# Mutations in a nanobody designed against a YgjP-like metallopeptidase domain-containing protein

The target was a YgjP-like metallopeptidase domain-containing protein from Bacillota.

Target sequence: MDYKLIRSNRKTVAIQLQKDGSVIVRAPKRLAVYRIEAFIKEKQSWIEQHQKRLQEQQRQKESFCLSDGQFPLFGRMLPMQMTQEKAPCWQQTVVFLPEGDEQQLKSSAEQLYRQVARQTLQSRVEHFALKLGVQPASLRINGAKGRWGSCSGKNRLNFSWRLMLAPEHCIDYVVVHELCHILHHDHSVAFWQEVERVVPDWRSCRQQLVQTARAPWFWE

Starting nanobody, numbered sequentially along the chain: EVQLVESGGGLVQAGGSLRLFCAASGFTVSDRIVAWLRQAPGKRREWVAMIDYNGKTFYADSVKDRFTISRDNAKNTVSLQMNSLKPEDTAIYFCAAVERTGYYSPPLKFHWGQGTQVTVSS

Predicted starting complex, target first:
């Protein structure tokens, strides 16, 4: 199999898959090539399985269109209808986006996700901050793609509007996770004990969030 | 300007009951999230019960089915009915609420009362 070998100051061999399915192997400077290739061969089934998954993900991503009448929210697909109104809205079980081409629909969708995120996250942060007995300094919504949320050293909370793609229970997990950083600025046992006390199934939420980030509708 | 004042604490025998009150001034309890928390000697503060702005109630497992949180909009108070009290319920009980500003991304503030002592003797 084709791969790019990068040698560095490390003690282990690591296999990295890029978005396009290409393989990077990171290895110690002095490790013999035959041992690196033996490790790759041992992991060949894992590599091929992940390459197939990445290829399928990309194909599904390219096929998703808002104009098909579906709007992802809270881990579900809601019906989307175009409207003559100038602003997007969500009413009960239906999403309305101003008429437009796919790019205009995506722009209106982001506006709606930010509105939903502000309302949802403020409510959930208030609820869990009281439950945990902590007080965050501020709450902001951003467009981060590489993280769901963060807590600064000054207890400022930030959440990606993309978090609204996740099931509501997983949204709650992310809120609790960031609030627990006010109590513990690391990922120690004490930190996870606080998280588990409030969200006992946090490991399941974490797995569902990985799947949310891999979904065809996880927008760039 | 926002004040929360707890009352109703005291000494009670195990198995007894008490009702705590949280009186609010400077804001209205009817459309807020209000909680009771407690702190026992040598322990950190823990939440006990919560009532949200829709009136939905939540309880810590340790007090579920024994404690009841409720809201009285006419008196602008939240109360905690505590039944079947145990010595481990001995603590200072605090009322807390979140101040809302009405704007997106506001500073989050919550307010604490001074606390009321509950002592449960065996």
């Amino acid at each position: 199999m084709d791969y790019k070998l990068i040698r560095s100051n490390r003690k282990t061999v690591a296999i990295q898959l890029q978005k396009d399915g290409s393989v990077i192997v990171r290895a110690p400077k002095r490790l013999a090539v035959y041992r690196i290739e033996a490790f790759i061969k041992e992991k060949q089934s894992w590599i091929e399985q992940h390459q197939k998954r990445l290829q399928e993900q990309q194909r599904q991503k390219e096929s998703f269109c808002l104009s098909d009448g579906q709007f992802p929210l809270f881990g579900r697909m809601l019906p989307m209808q175009m409207t003559q109104e100038k602003a997007p809205c969500w009413q009960q079980t239906v999403v309305f986006l101003p008429e437009g081409d796919e790019q205009q629909l995506k722009s209106s969708a982001e506006q709606l996700y930010r509105q939903v995120a502000r309302q949802t996250l403020q409510s959930r942060v208030e609820h869990f901050a009281l439950k945990l007995g902590v007080q965050p300094a501020s709450l902001r919504i951003n467009g981060a793609k590489g993280r769901w949320g963060s807590c600064s050293g000054k207890n400022r909370l930030n959440f990606s509007w993309r978090l609204m793609l996740a099931p509501e229970h997983c949204i709650d997990y992310v809120v609790v996770h960031e609030l627990c950083h006010i109590l513990h600025h690391d990922h120690s046992v004490a930190f996870w004990q606080e998280v588990e006390r409030v969200v006992p199934d946090w490991r399941s939420c974490r797995q569902q969030l990985v799947q949310t980030a891999r979904a065809p509708w996880f927008w760039e | 300007e926002v004040q929360l004042v707890e009352s109703g604490g005291g000494l009670v025998q195990a198995g007894g009951s008490l009702r705590l009150f949280c009186a609010a001034s400077g804001f209205t309890v009817s459309d807020r999230i209000v909680a009771w928390l407690r702190q026992a000697p040598g322990k950190r503060r823990e939440w006990v019960a919560m009532i949200d702005y829709n009136g939905k109630t939540f309880y810590a497992d340790s007090v579920k089915d024994r404690f009841t949180i409720s809201r009285d909009n006419a008196k602008n108070t939240v109360s905690l009915q505590m039944n079947s009290l145990k010595p481990e319920d001995t603590a200072i009980y605090f009322c807390a609420a979140v101040e809302r500003t009405g704007y997106y991304s506001p500073p989050l503030k919550f307010h604490w009362g001074q606390g009321t002592q509950v002592t449960v003797s065996s």

All structures and outcomes below were computed predictions, and none was confirmed by experiment.

(1) The first mutant carried Glu99→Gln/Phe110→Thr in CDR3. Glu99 had no consistent target contact, whereas Phe110 rested against target Ala129, Leu130 and Gln135. Should the binder carry both mutations, its affinity was predicted to fall sharply, so the starting design remained the baseline. No reliable complex was obtained, and the effects of the two mutations could not be separated.

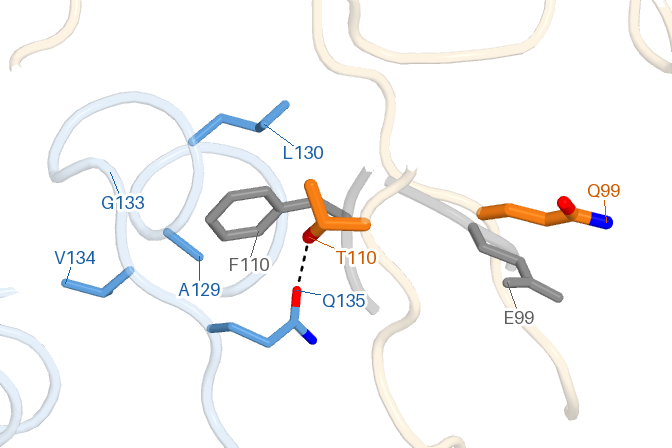
Phe110→Thr and Glu99→Gln with target Ala129, Leu130 and Gln135, showing old side chains in gray, new ones in orange and target residues in blue. Each close-up shows one of several predicted models, with close polar atoms joined by dashes; the description keeps to bonds found in a majority of the models.

(2) Val98→Arg replaced a CDR3 residue that lay against target Glu126 and Leu130. After this mutation, the binder was predicted to hold the target more loosely than the baseline did. Its placement was uncertain, but arginine was probably too long and polar for the space beside target Leu130, despite the nearby glutamate.

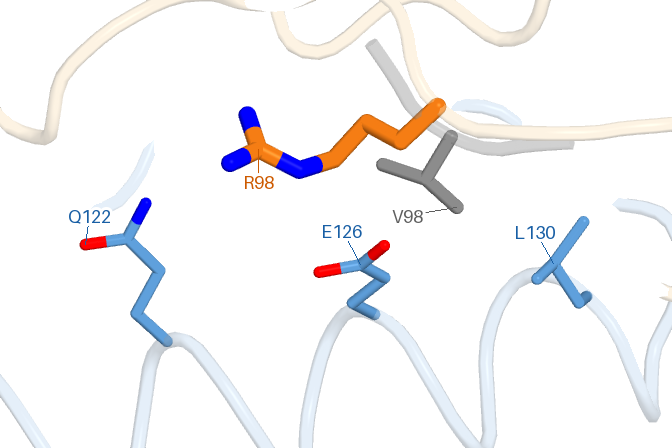
Val98→Arg with target Gln122, Glu126 and Leu130.

(3) Ile33→Val/Phe58→Leu/Lys109→Asn altered CDR1, CDR2 and CDR3, respectively. Ile33 had contacted target Glu126, His127 and Leu130, Phe58 had met the same histidine, and Lys109 had grazed target Gln135. With these mutations, the modelled hold on the target loosened greatly. No dependable binding mode emerged. Two smaller side chains may have left the helix around target His127 poorly covered.

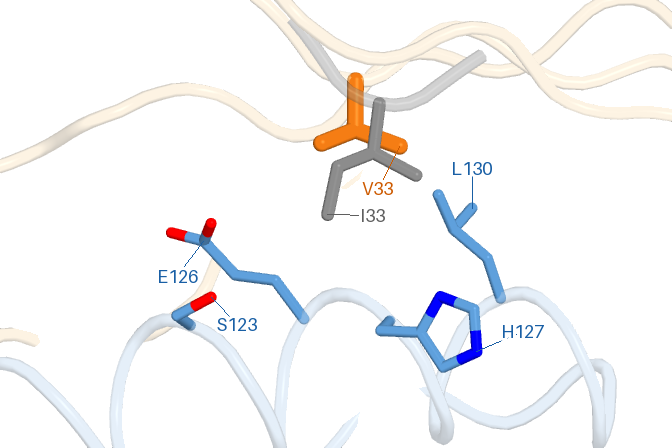
Ile33→Val with target Glu126, His127 and Leu130.

(4) Tyr104→Leu/Ser105→Asn/Pro106→Asp changed a stretch of CDR3. Tyr104 had leaned on target Arg118, Ser105 had brushed target Leu139 and Arg140, and Pro106 had skimmed target Gln122 and Leu139. When these mutations were introduced, the predicted complex was about as tight as before, and they were not kept. Leu104 reached target Arg118 and Ile141, while Asn105 and Asp106 made only glancing contacts. Binder Tyr53 switched its hydrogen bond from target Ser123 to Glu126. The exchanges appeared to offer little net gain.

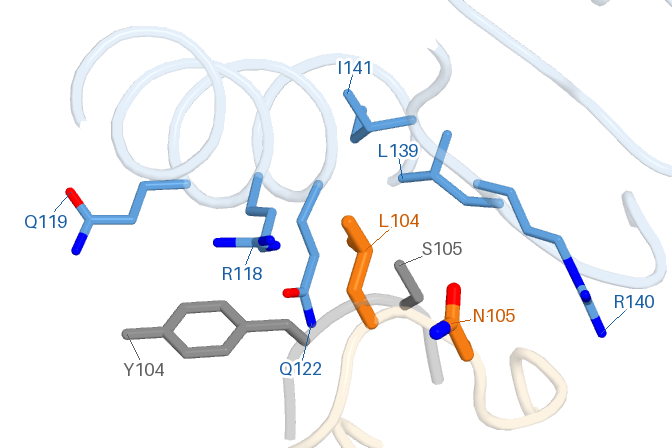
Tyr104→Leu and Ser105→Asn with target Arg118, Leu139, Arg140 and Ile141.

(5) Tyr53→Val/Arg100→Lys replaced a CDR2 tyrosine hydrogen-bonded to target Ser123 and a CDR3 arginine salt-bridged to target Glu126. Should the binder carry this pair, its affinity was expected to hold roughly steady, and the baseline stood. Neither new residue kept a consistent target contact, suggesting that the two polar interactions contributed little, as is common where water competes for them.

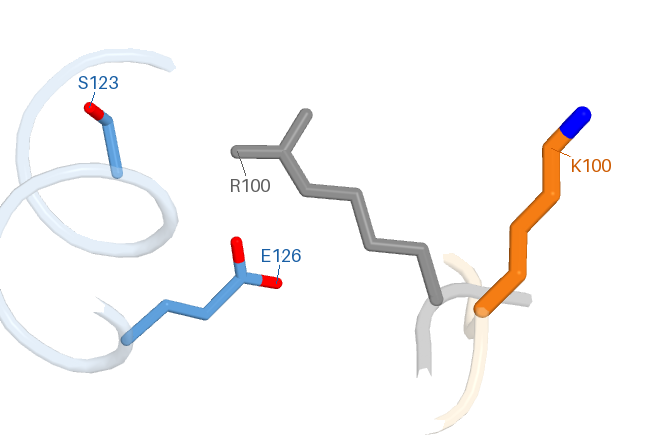
Arg100→Lys with target Ser123 and Glu126.

(6) Ile33→Arg/Leu108→Thr changed the CDR1 contact with target Glu126, His127 and Leu130 and a CDR3 contact with target Pro136. After these mutations, the binder was predicted to grip the target less tightly than the baseline did. The new contacts could not be assigned, but making two hydrophobic side chains polar plausibly impaired packing at either site.

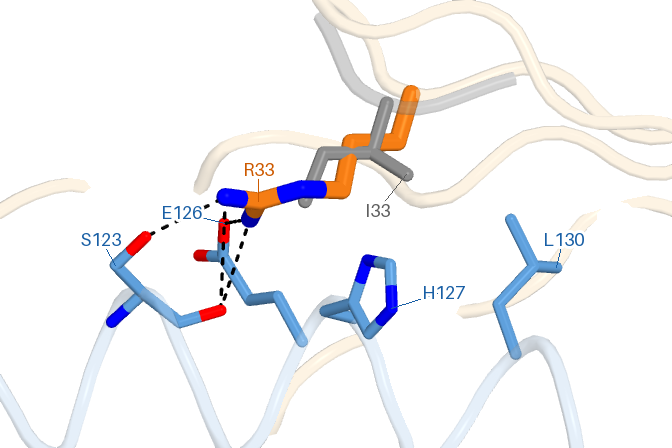
Ile33→Arg with target Glu126, His127 and Leu130.

(7) Tyr104→Trp/Phe110→Thr enlarged the CDR3 ring beside target Arg118 and removed the one against target Ala129, Leu130 and Gln135. With this pair, the computed hold loosened greatly, and the binder could not be placed reliably. The mutation shared with mutant 1 suggested that Thr110 was poorly accommodated in these versions of the loop, although neither mutant isolated it.

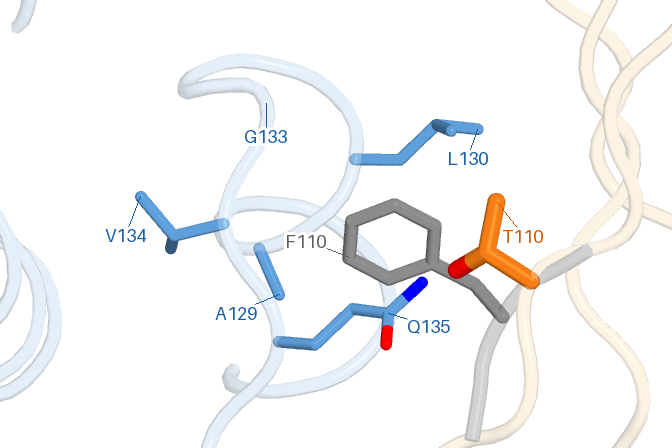
Phe110→Thr with target Ala129, Leu130, Val134 and Gln135.

(8) Tyr104→Trp/Pro107→Asn replaced the tyrosine on target Arg118 and a CDR3 proline in faint contact with target Ala137. When the pair was introduced, the predicted complex was tighter, and this mutant became the baseline. Trp104 spanned target Arg118 and Gln122, while Asn107 remained peripheral. Target Gln122 also gained packing from binder Arg100 and a hydrogen bond from the backbone of binder Ser105. Binder Pro106 formed a main-chain hydrogen bond with target Leu139. The larger ring, the removal of a rigid proline, or both may have let CDR3 settle along the target strand.

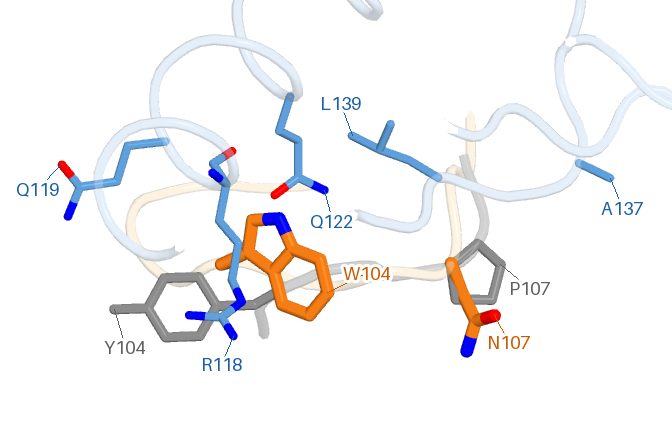
Tyr104→Trp and Pro107→Asn with target Arg118, Gln122, Ala137 and Leu139.

(9) Phe110→Thr was made alone on the new baseline, removing the ring against target Ala129, Leu130 and Gln135. Should the binder carry it here, its affinity was predicted to rise, and the mutation was kept. Thr110 hydrogen-bonded to the backbone of target Val134 and still touched target Gln135. Binder Leu108 gained contact with target Ala137, although binder Trp104 and Ser105 lost theirs with target Gln122. This design differed from mutant 7 only by Pro107→Asn, which perhaps gave the loop the freedom to use a smaller residue at position 110.

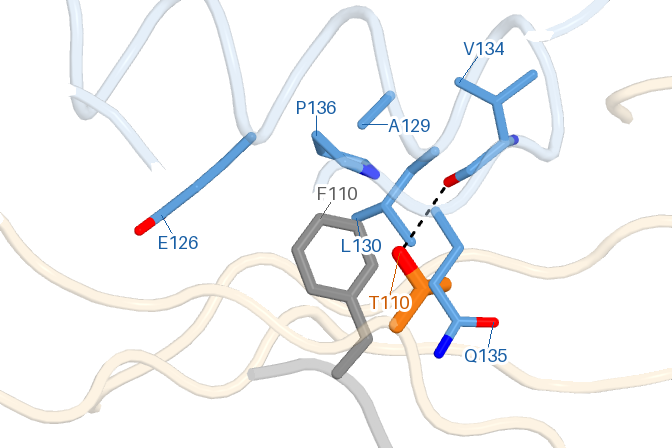
Phe110→Thr with target Ala129, Val134, Gln135 and Pro136.

(10) Leu108→Phe enlarged a CDR3 residue that lay along target Pro136, Ala137 and Ser138 and shared a main-chain hydrogen bond with that alanine. After this mutation, the binder was predicted to hold on far more loosely than the baseline did. Phe108 instead met target Val125, Glu126, Ala129 and Pro136, its backbone bonding to target Gln135. Binder Pro106 lost its bond to target Leu139, and binder Thr110 lost its contacts. The ring probably pulled CDR3 out of register with the target backbone.

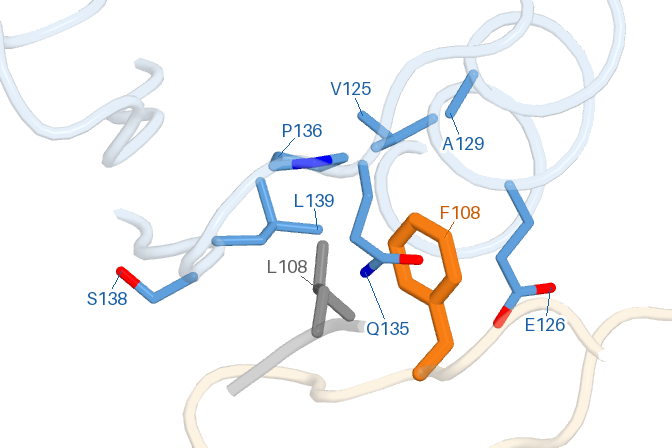
Leu108→Phe with target Val125, Glu126, Ala129 and Pro136.

(11) Ile33→His/Met50→Ser/Phe58→Ala replaced three CDR1 and CDR2 residues around target His127. Ile33 had also touched target Glu126 and Leu130, and Met50 had reached target Lys131. With these mutations, the modelled hold loosened greatly. No trustworthy arrangement was found, probably because much of the nonpolar surface facing the helix had been removed at once.

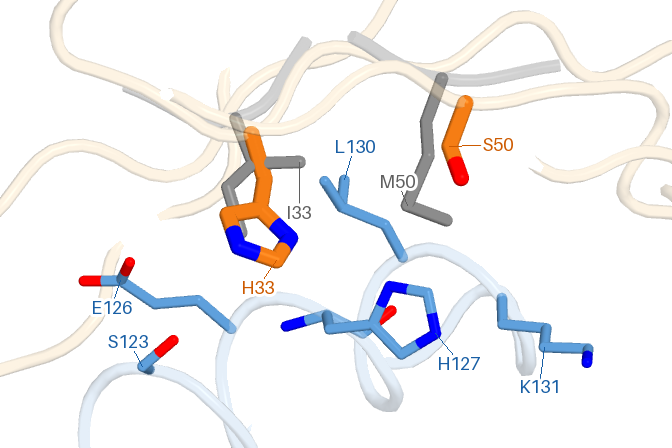
Ile33→His and Met50→Ser with target His127, Leu130 and Lys131.

(12) Thr110→Ile replaced the CDR3 residue that bonded to the backbone of target Val134 and touched target Gln135. When it was introduced, the predicted complex was weaker. Ile110 contacted target Ala129, Leu130 and Gln135, and the backbones of binder residues 108 and 110 both bonded to that glutamine. However, binder Leu108 lost its bond and packing with target Ala137, and binder Ile33 left target His127. A larger hydrophobic residue here may have drawn the loop toward the helix at the expense of these contacts.

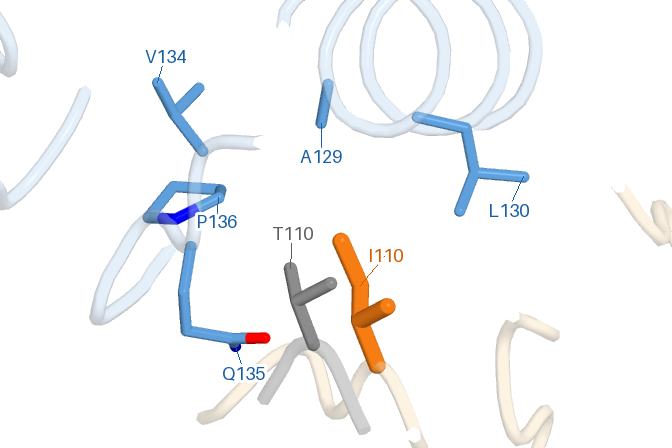
Thr110→Ile with target Ala129, Leu130, Val134 and Gln135.

(13) Asp31→Asn/Glu99→Gln/Arg100→Pro neutralized two acids, in CDR1 and CDR3, that lacked consistent target contacts. It also replaced the arginine that touched target Gln122 and formed a salt bridge with target Glu126. Should the binder carry all three, its affinity was predicted to rise, and this mutant became the baseline. Pro100 retained only the contact with target Gln122, neither amide engaged the target, and binder Thr110 lost its hydrogen bond. The contacts did not explain the gain, although a stiffer loop or altered charge might have contributed.

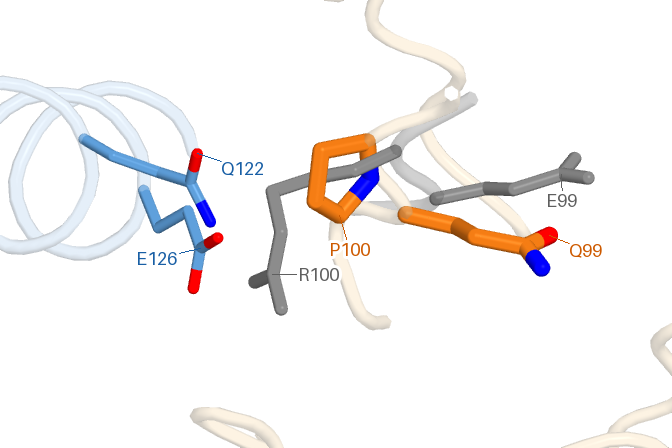
Arg100→Pro and Glu99→Gln with target Gln122 and Glu126.

(14) Tyr53→Asn/Leu108→His changed the CDR2 partner of target Ser123 and the CDR3 leucine along target Pro136 to Ser138. After these mutations, the binder was expected to hold on far more loosely than the baseline did. Its position was uncertain. Because mutant 5 had tolerated losing Tyr53, the polar ring at position 108 was the likelier cause.

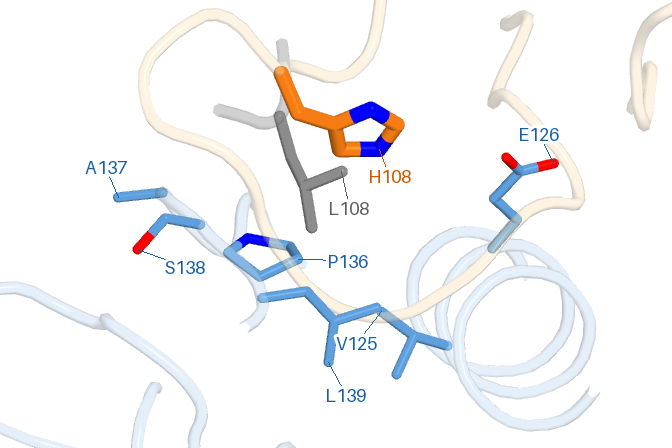
Leu108→His, superimposed on the baseline pose, with target Pro136, Ala137 and Ser138.

(15) Ile33→Asn/Val98→Gly/Thr110→Pro replaced the CDR1 and CDR3 residues that shared target Glu126 and Leu130, together with the threonine beside target Gln135. With these mutations, the predicted hold became much looser. No credible complex was available to inspect. Lost hydrophobic packing on the helix was a likely cause, and proline may also have distorted CDR3.

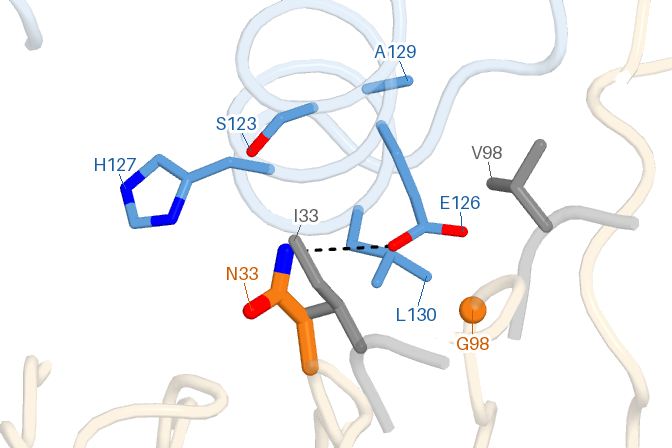
Ile33→Asn and Val98→Gly with target Glu126, His127 and Leu130.

(16) Met50→Ser/Ser105→Tyr shortened the CDR2 residue against target His127 and Lys131 and enlarged a CDR3 residue that grazed target Leu139 and Arg140. When the pair was introduced, the computed complex was weaker. Ser50 no longer reached the target, Tyr105 lay against target Arg140, and the backbone of binder Ile33 gained a hydrogen bond to target Glu126. These additions apparently did not make up for the lost methionine packing.

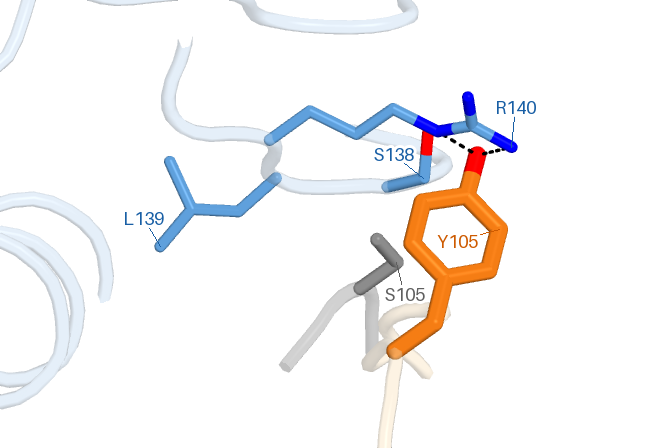
Ser105→Tyr with target Ser138, Leu139 and Arg140.

The best design was mutant 13, which had accumulated Asp31→Asn/Glu99→Gln/Arg100→Pro/Tyr104→Trp/Pro107→Asn/Phe110→Thr. It was predicted to bind far more tightly than the starting nanobody, through a confidently modelled interface.

Final sequence: EVQLVESGGGLVQAGGSLRLFCAASGFTVSNRIVAWLRQAPGKRREWVAMIDYNGKTFYADSVKDRFTISRDNAKNTVSLQMNSLKPEDTAIYFCAAVQPTGYWSPNLKTHWGQGTQVTVSS

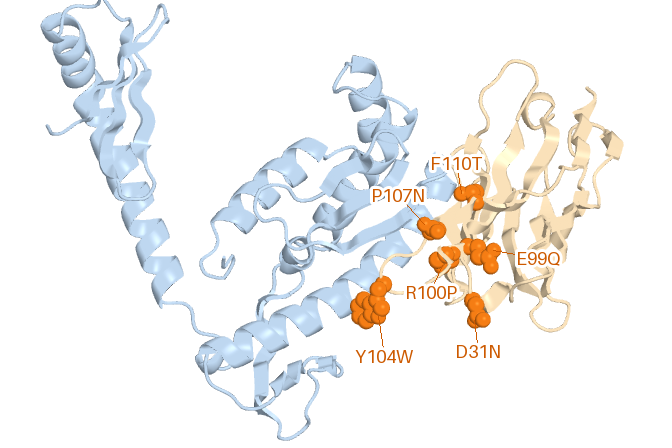
The final complex, with the target in pale blue, the binder in pale orange and side chains that differed from the start as orange spheres.

Overall, the predictions favored a hydrophobic binder surface over the target helix from Glu126 to Lys131, supplied by Ile33, Ala35, Trp47, Met50, Phe58 and Val98. Every mutant that made part of this surface smaller or more polar fared worse, although only Val98→Arg was tested alone. The binder's polar contacts with target Ser123 and Glu126 appeared dispensable, and the salt bridge from binder Arg44 to target Glu194 went untested.

The predictions also favored a CDR3 running along target Gln135 to Leu139, with main-chain hydrogen bonds from binder Pro106 and Leu108, and with binder Tyr103 against target Arg118. Leucine was preferred at binder position 108, where both mutants bearing a ring fared much worse. At position 110, small, polar threonine outperformed phenylalanine and isoleucine, but it was favored only with Asn107 present. Extra bulk at these two positions was best avoided, since the added helix contacts came with poorer backbone pairing.